# Binder Design Against a HAD-Superfamily Hydrolase: Reading an Interface Change by Change

## The target and its site

The target is a HAD-superfamily hydrolase from Cyanobacteriota, possibly one domain of a longer protein. Many enzymes of this superfamily remove phosphate groups, using a conserved aspartate in the active site.

Target sequence: MLKAILFDLDGTIAHTDTIHFSIWQSWLQKYGLNIDLSFYQQNINGRHNQDFLRQWLSELSEEEIQQLSNDKEAYFREIAQDQLRPLMGLSTLLDWLRDCQLKSAVVTNAPRSNADFMLKALKLHDFWETVIVGEELPKAKPDPYPYQEALRCLNIAPDEALVFEDSPTGIYSSVGAGIFTVGISTTHSDKVLSECGAKLIIHDFSDPRLKTIGVLDNI

The binder is a 92-residue minibinder, and its starting version is the first baseline.

Starting binder sequence: MPEPSYFFSFLLKVQKLEEGEISAEELIEALEELAEEVGDDETVDSMIRVMIDMFGGDDERLEEKLEELSEDQRELWDEFKERAEEQRERRR

In silico complex, binder last:
């Protein structure tokens, strides 16, 4: 019996990578580094800012690198409020969760400050039973630990939950926890997500197949 | 109408079939029970299409998992599949 839905944040609840890319593209020009989307995806996406900045702006001191990283993430939070967009159909799905009294959680590798900001900007800060932040745990995605922690917090079994995830790292984590996983094709192809273990792939929460799998299955 | 958890419970069995944890016979029996419980052919046909999607969007991978069905269960599955494909074509 389905008792909970667990959500990844970046690329699942909201579109975020285009905002991060735009900021880095603009800011790195000031240091003579001109990037395109391919460079961003290969060299920046998924890395700690400090590691990337150390590699490509090696003349900066560690103090300057840390300051640039902090300033960039503060700027992301400043401008993303007007640019942050939820995936289509999210609000209807969350209303359905509430109406059916299903439990819900966010499970993210994002820092707590970014997660809190994004959820507040979407007016969803108080919606969730819990928000699991991977860096606050002994292990982060792709380890199953973050999704196992969500299950423990909600007091449910893996076969009583469904996960929405957009990335191989996240899918490895949720499938490794034994949870039925629906892939969101915002950043990766259907084949990539299916090969990682996602059982169904949708583009957003307006997909009519959600009703068929027992999600959004009432009025 | 069945609770959302009944459809989800069936889909967990489809996953177990893919993983080799249950037999083809067990899945087809569960599908028969779900179809009787739902009582709505259009909903059942939609479920069958989702099952096919779980196996890559056509029935080839699913048919490999269903090779060992009895003659009666094979006929039943073929009828379910054919009806679901006819419904999909009408909606295009």
């Amino acid at each position: 019996m389905l008792k909970a839905i667990l959500f990844d944040l970046d690329g699942t609840i909201a579109h975020t990578d285009t905002i991060h890319f735009s900021i880095w593209q603009s800011w790195l020009q000031k240091y003579g580094l001109n990037i395109d989307l391919s460079f961003y995806q290969q060299n920046i996406n998924g890395r700690h800012n400090q590691d990337f900045l150390r590699q490509w702006l090696s003349e900066l001191s560690e103090e300057e690198i840390q300051q640039l990283s902090n300033d960039k993430e503060a700027y992301f939070r400043e401008i993303a409020q007007d640019q942050l967009r939820p995936l289509m159909g999210l609000s209807t799905l969350l209303d359905w969760l509430r109406d059916c009294q299903l439990k819900s959680a966010v499970v993210t590798n994002a820092p707590r400050s970014n997660a809190d900001f994004m959820l507040k900007a979407l007016k969803l800060h108080d919606f969730w039973e819990t928000v699991i932040v991977g860096e606050e745990l002994p292990k982060a995605k792709p380890d199953p630990y973050p999704y196992q922690e969500a299950l423990r917090c909600l007091n449910i079994a893996p076969d009583e939950a469904l996960v929405f995830e957009d990335s191989p790292t996240g899918i490895y984590s949720s499938v490794g926890a034994g949870i039925f996983t629906v892939g969101i094709s915002t950043t990766h192809s259907d084949k990539v997500l299916s090969e990682c273990g996602a059982k169904l792939i949708i583009h957003d929460f307006s997909d009519p197949r959600l009703k068929t799998i027992g999600v959004l299955d009432n009025i | 109408m069945p609770e959302p958890s009944y459809f989800f419970s069936f889909l967990l069995k489809v996953q177990k079939l893919e993983e080799g944890e249950i037999s083809a016979e067990e899945l087809i029996e569960a599908l028969e029970e779900l179809a009787e419980e739902v009582g709505d052919d259009e909903t059942v046909d939609s479920m069958i299409r989702v099952m096919i999607d779980m196996f890559g969007g056509d029935d080839e991978r699913l048919e490999e998992k269903l090779e060992e069905l009895s003659e009666d269960q094979r006929e039943l599955w073929d009828e379910f599949k054919e009806r679901a494909e006819e419904q999909r074509e009408r909606r295009r």

The structures and outcomes below are all computational predictions; none is a laboratory measurement.

The site on the target mixes greasy and charged ground. L2, L162, F180 and I213 offer hydrophobic surface, while K199 and R209 carry positive charge. In the starting model, the binder covers this site with its N-terminal loop, helix 1 and helix 3. F8, L11 and L12 of the binder face the greasy residues; E18 pairs with target K199, and D53 with target R209.

## 1. L11→A with M54→V

The first candidate trims two hydrophobic side chains. L11, on helix 1, rests against target I213; M54, on helix 3, covers target F180 and K199. Given L11→A and M54→V, the variant is expected to fall far short of the baseline in binding the target. The model no longer settles on a reliable placement for the binder, so no new contacts can be read. Both replacements are smaller, and probably cover less of the greasy surface, though the pair cannot show which loss matters more. The baseline stays unchanged.

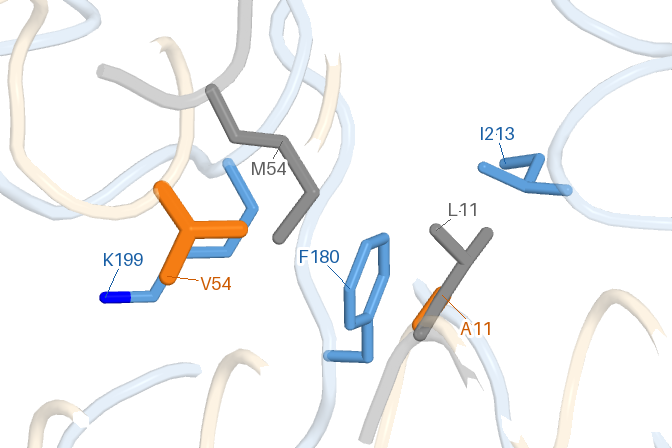
Close-up of L11→A and M54→V near target F180, K199 and I213, with the old side chains gray, the new ones orange and the target's residues blue. In every panel, a dashed line is a polar contact in that particular model; some don't hold up in repeat predictions, and the text doesn't count them.

## 2. P4→M with V50→P

P4 sits in the N-terminal loop against target W96 and G214. V50, on helix 3, touches target R209 and T212. In the model, the P4→M, V50→P variant engages the target much less strongly than the baseline does. Its position on the target is now uncertain. Proline fits poorly inside a helix, so V50→P may disturb helix 3, but P4→M changes alongside it and the blame cannot be assigned. Neither change is kept.

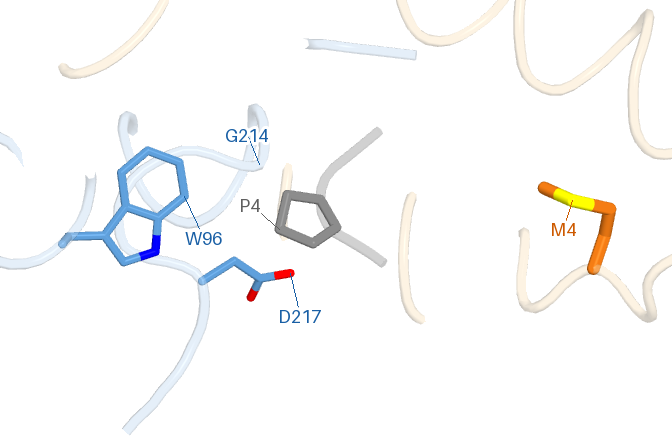
Close-up of P4→M near target W96, G214 and D217, with the variant laid onto the earlier design's pose.

## 3. F7→S with M47→H and V50→W

This candidate alters three contact residues. F7, on helix 1, lies against target I213 and G214; on helix 3, M47 meets target T212, and V50 meets R209 and T212. Versus the baseline, the triple change is predicted to bind far worse. No dependable arrangement emerges at any of the three positions. One plausible reason is that serine gives up the hydrophobic bulk of F7 while tryptophan forces much more bulk into V50's place, but the changes are not separated. The baseline carries on as before.

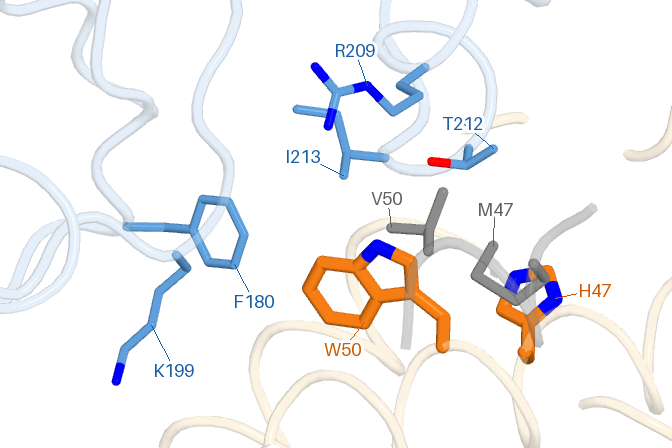
Close-up of M47→H and V50→W near target F180, K199, R209, T212 and I213.

## 4. M51→I with G56→D

Neither residue has a steady contact with the target: M51 is on helix 3, and G56 is in a loop. Predicted binding verdict for M51→I and G56→D in the binder: much worsened. The binder's placement becomes unreliable here too. Contacts do not explain this result, since there were none to lose. An effect on the binder's own fold is possible, because glycine often suits loop shapes that other residues do not, but that remains a guess. Both changes are dropped.

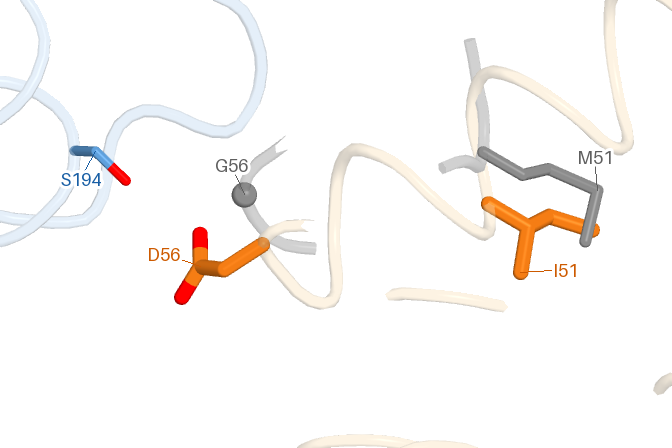
Close-up of M51→I and G56→D near target S194.

## 5. E18→L

E18, on helix 1, forms a salt bridge with target K199. This candidate changes nothing else, so it tests the position cleanly. E18→L likely makes the binder, relative to the baseline, a far looser one. The model cannot dock it with confidence. Leucine has no charge to offer the lysine, which probably leaves K199 without its partner. E18 remains in the baseline.

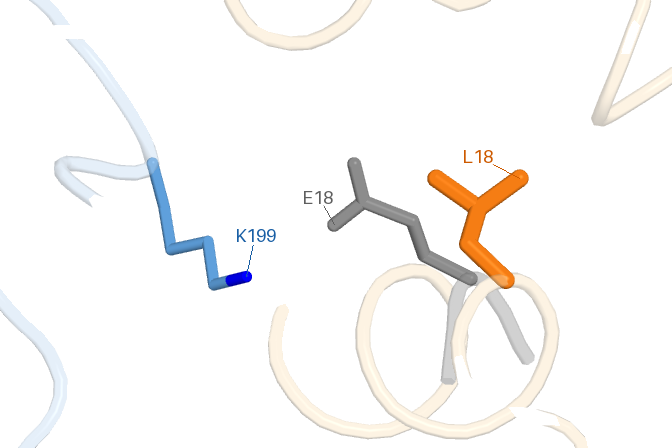
Close-up of E18→L near target K199, with the variant laid onto the earlier design's pose.

## 6. Q15→W

Q15, one helical turn before E18, rests against target K199 and nothing else. Given Q15→W, the variant is expected to surpass the baseline in binding the target. W15 now covers G178, I179 and F180 of the target as well as K199. The likely reason is size and aromaticity: a broad, flat side chain reaches more of this partly greasy patch than glutamine can. As a single change, it earns the credit itself. Q15→W is carried forward into a new baseline.

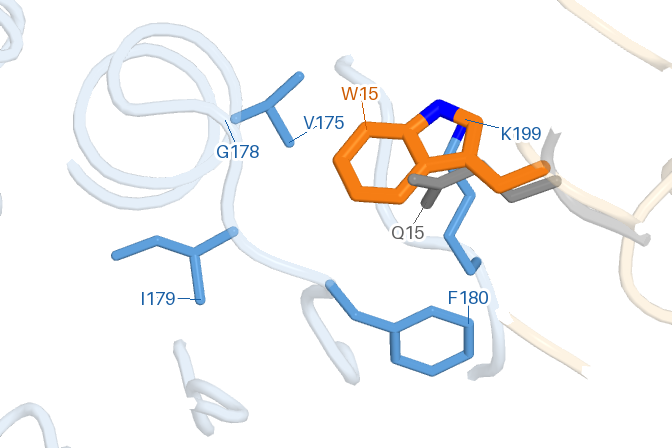
Close-up of Q15→W near target V175, G178, I179, F180 and K199.

## 7. F8→L

F8, on helix 1, sits among target L2, L162 and F180. The change keeps the residue hydrophobic but removes its ring. The F8→L variant is modelled as engaging the target far less strongly than the baseline does. Confidence in the docked arrangement is lost. Leucine is smaller and not aromatic, so it may fill this greasy pocket less completely. F8 stays.

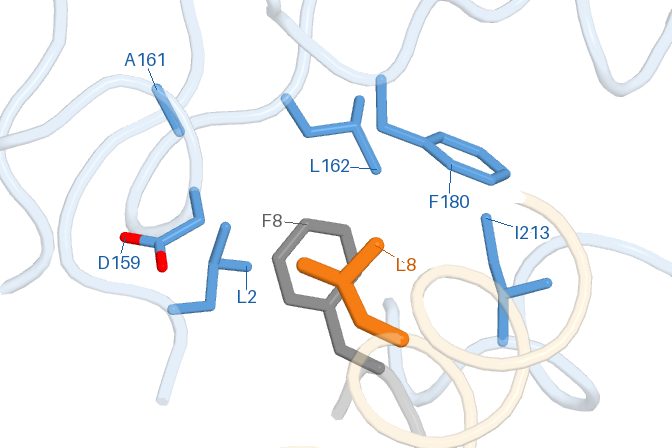
Close-up of F8→L near target L2, D159, A161, L162, F180 and I213.

## 8. M1→A with D53→S

M1, at the start of the binder, makes only marginal contact with target N218. D53, on helix 3, holds a salt bridge with target R209. Versus the baseline, M1→A with D53→S is predicted to bind much worse. The new side chains have no trustworthy positions on the target. Serine is uncharged and cannot replace the salt bridge, which is the likelier cause, although M1→A is not ruled out. The baseline keeps M1 and D53.

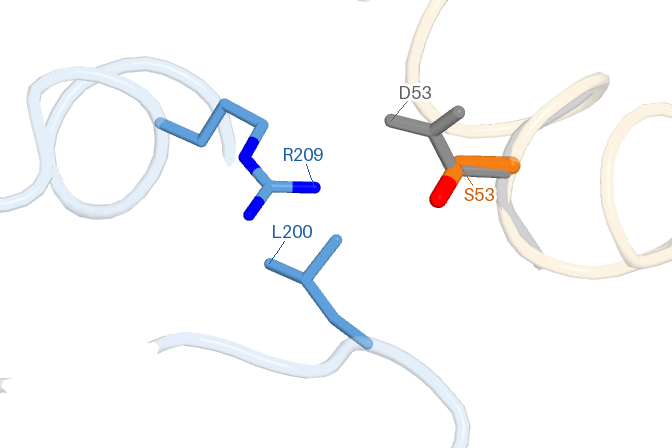
Close-up of D53→S near target L200 and R209, with the variant laid onto the earlier design's pose.

## 9. D53→I with M54→Y

Two neighbors on helix 3 change together. D53 pairs with target R209, and M54 covers target F180 and K199. Predicted binding verdict for D53→I and M54→Y in the binder: strongly worsened. Again the complex has no well-defined geometry. Isoleucine, like serine at this position, brings no negative charge to R209; tyrosine also changes the shape and polarity at 54, so the two effects stay entangled. Nothing is carried forward.

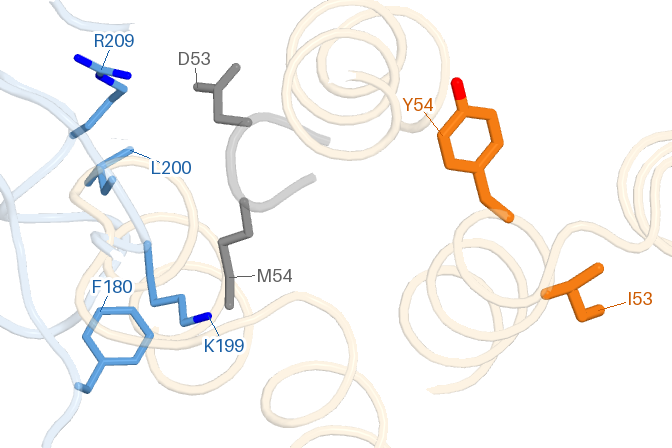
Close-up of D53→I and M54→Y near target F180, K199, L200 and R209, with the variant laid onto the earlier design's pose.

## 10. F7→M with E18→I

In the current baseline, F7 touches target G214, and E18 still pairs with target K199. F7→M with E18→I likely makes the binder, relative to the baseline, a much looser one. The prediction gives no firm interface to inspect. Isoleucine removes the charge facing K199, in line with what E18→L shows on its own. What F7→M contributes remains unknown. Both original residues stay.

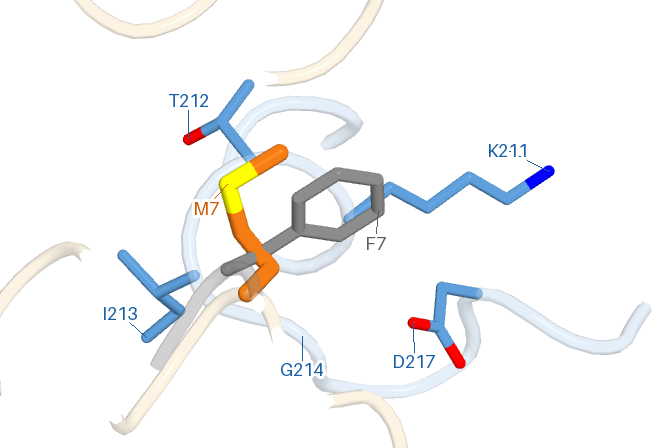
Close-up of F7→M near target K211, T212, I213, G214 and D217.

## 11. L11→R

L11 now lies against both F180 and I213 of the target. Given L11→R alone, the variant is expected to fall far short of the baseline in binding the target. Its docking can no longer be trusted. Arginine is long and charged, and it probably sits badly against two hydrophobic side chains. The baseline retains L11.

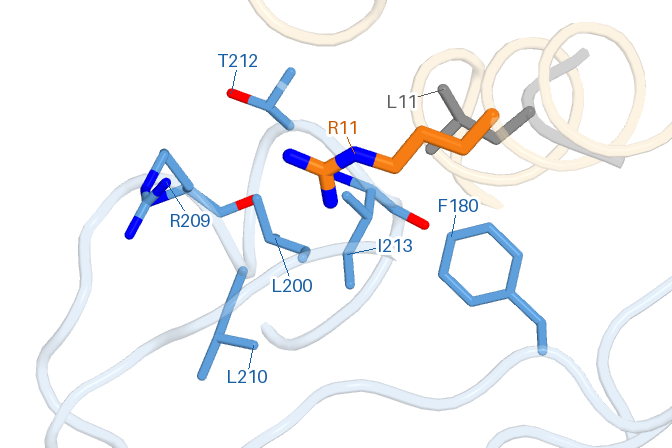
Close-up of L11→R near target F180, L200, R209, L210, T212 and I213, with the variant laid onto the earlier design's pose.

## 12. M54→L

M54 covers target F180 and K199, and here it changes alone, to another hydrophobic residue of similar size. The M54→L variant is predicted to engage the target far less strongly than the baseline does. No settled pose supports a comparison of contacts. The contacts do not explain so large an effect from so mild a change; the site may be sensitive to the exact shape of this side chain. M54 is kept.

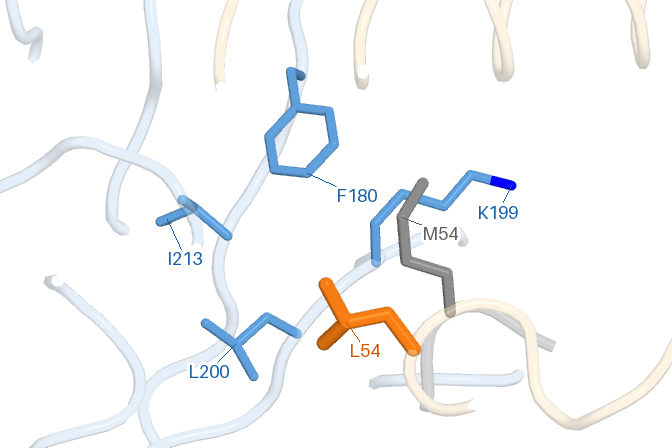
Close-up of M54→L near target F180, K199, L200 and I213.

## 13. E3→R with S5→N and F7→K

Three changes fall near the binder's N-terminus. E3 only grazes target D217, S5 touches target M1, and F7 lies against target G214. Versus the baseline, the trio is predicted to bind better. R3 hydrogen-bonds to the backbone of N218 and touches I219. N5 does the same with the backbone of G214, and also meets L2. K7 hydrogen-bonds to the backbone of K211, stays against G214 and forms a salt bridge with D217. Elsewhere, binder P2 gains contact with target M1. Placing positive charge near D217, in exchange for E3's negative charge, is a reasonable explanation, but the three contributions are not isolated. All three changes join the baseline.

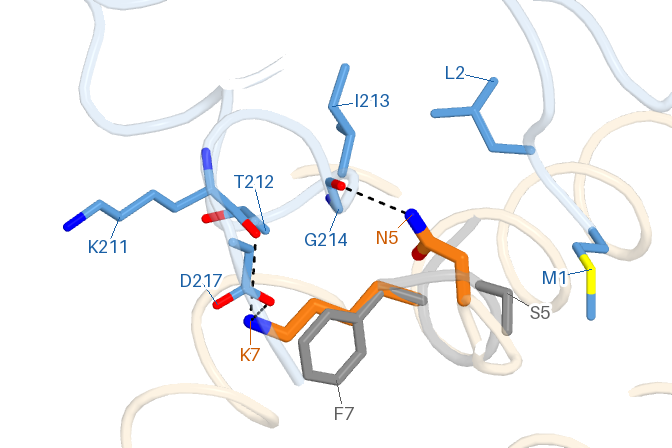
Close-up of S5→N and F7→K near target M1, L2, K211, T212, I213, G214 and D217.

## 14. P2→M with K7→W and M47→S

P2 touches target M1. K7 holds its salt bridge with D217, its hydrogen bond to the K211 backbone and its contact with G214. M47, on helix 3, meets target T212. Predicted binding verdict for these three changes in the binder: much worsened. The interface can no longer be modelled dependably. Tryptophan has no charge for D217, and serine is much smaller than methionine; either could contribute. The baseline keeps P2, K7 and M47.

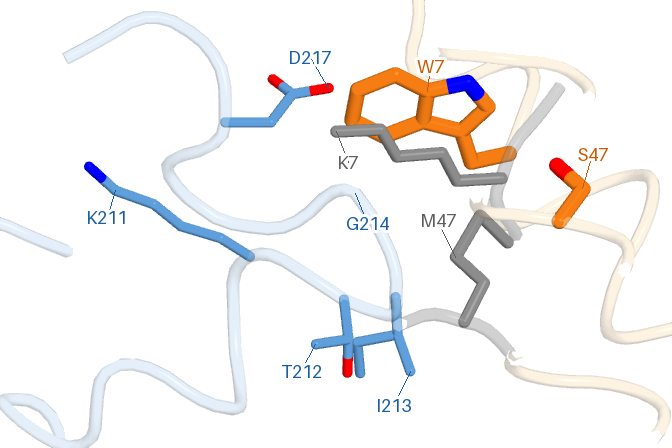
Close-up of K7→W and M47→S near target K211, T212, I213, G214 and D217.

## 15. S46→D with D53→E

Both positions are on helix 3. S46 is at the edge of contact with target T212, and D53 pairs with target R209. S46→D with D53→E likely makes the binder, relative to the baseline, a tighter one. D46 still makes only slight contact with T212, and E53 preserves the salt bridge with R209. Meanwhile P2 loses its contact with M1, and N5 its contact with L2. The listed contacts therefore do not explain the gain; extra negative charge near R209 may help, but this is tentative. Both changes are carried forward.

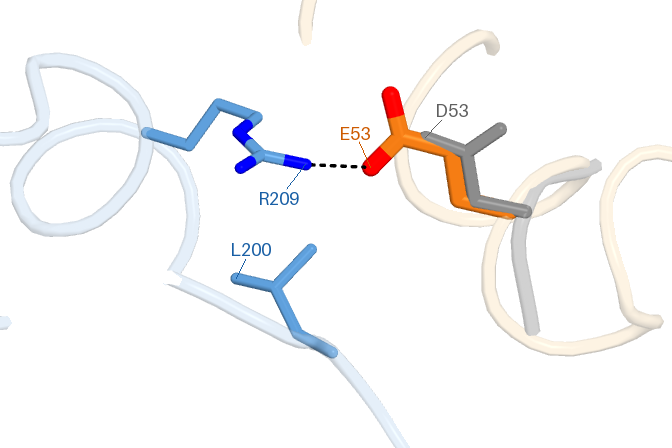
Close-up of D53→E near target L200 and R209.

## 16. P2→S with P4→Y and F80→L

None of these three residues has a steady target contact in the current baseline: P2 and P4 are in the N-terminal loop, and F80 is on helix 5. Given these changes, the variant is expected to roughly equal the baseline in binding the target. Y4 brushes target I219, while S2 and L80 remain without steady contacts. Little changes at the interface, which fits the outcome. The changes are not adopted.

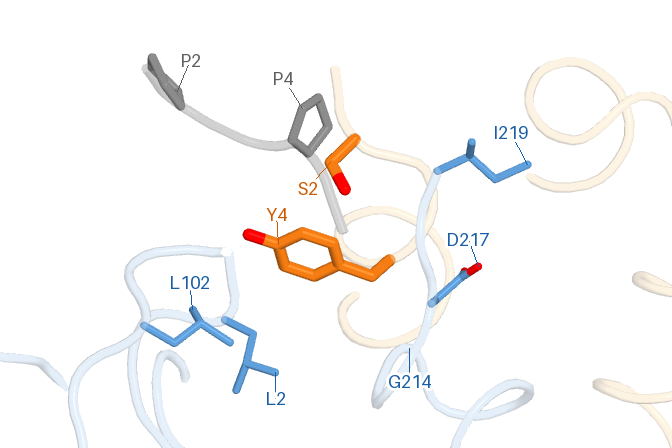
Close-up of P2→S and P4→Y near target L2, L102, G214, D217 and I219, with the old binder laid onto the new pose.

## The final design

The best candidate overall is the baseline after the fifteenth trial. It combines Q15→W, E3→R, S5→N, F7→K, S46→D and D53→E, and is predicted to bind far better than the starting design.

Final binder sequence: MPRPNYKFSFLLKVWKLEEGEISAEELIEALEELAEEVGDDETVDDMIRVMIEMFGGDDERLEEKLEELSEDQRELWDEFKERAEEQRERRR

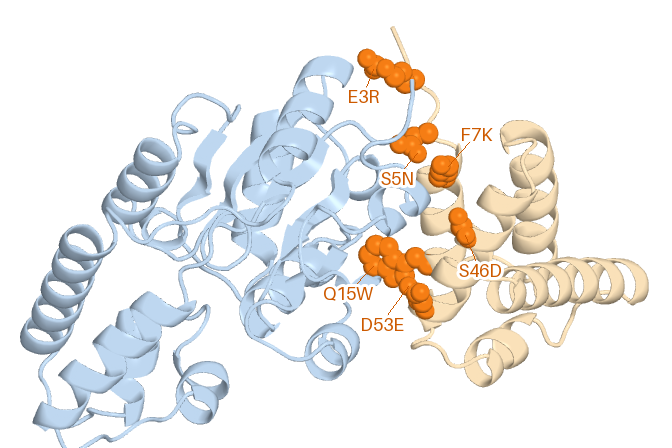
The whole final complex, with the target pale blue, the binder pale orange and the side chains that differ from the start shown as orange spheres.

## What this target wants from a binder

The predictions favor a helix 1 that is hydrophobic in its middle and charged towards its ends. F8 should stay large and aromatic against L2, L162 and F180, and L11 should stay hydrophobic against F180 and I213. Position 15 favors a broad aromatic side chain over K199 and its neighbors. Position 18 needs negative charge for K199, and uncharged replacements are best avoided. At position 7, lysine suits D217, though its benefit was seen only alongside other changes.

On helix 3, position 53 favors an acidic residue facing R209; both uncharged replacements fared badly, each with a partner change. M54 looks best left alone, since even leucine is predicted to cost a great deal. M47 and V50 touch T212, and changes there failed only in combination, so caution is wiser than a firm rule. The outermost loop, at positions 2 and 4, seems more forgiving, although P2→M and P4→M both appeared in candidates that fared badly. Finally, a residue without target contacts is not automatically free to change, as M51 and G56 suggest.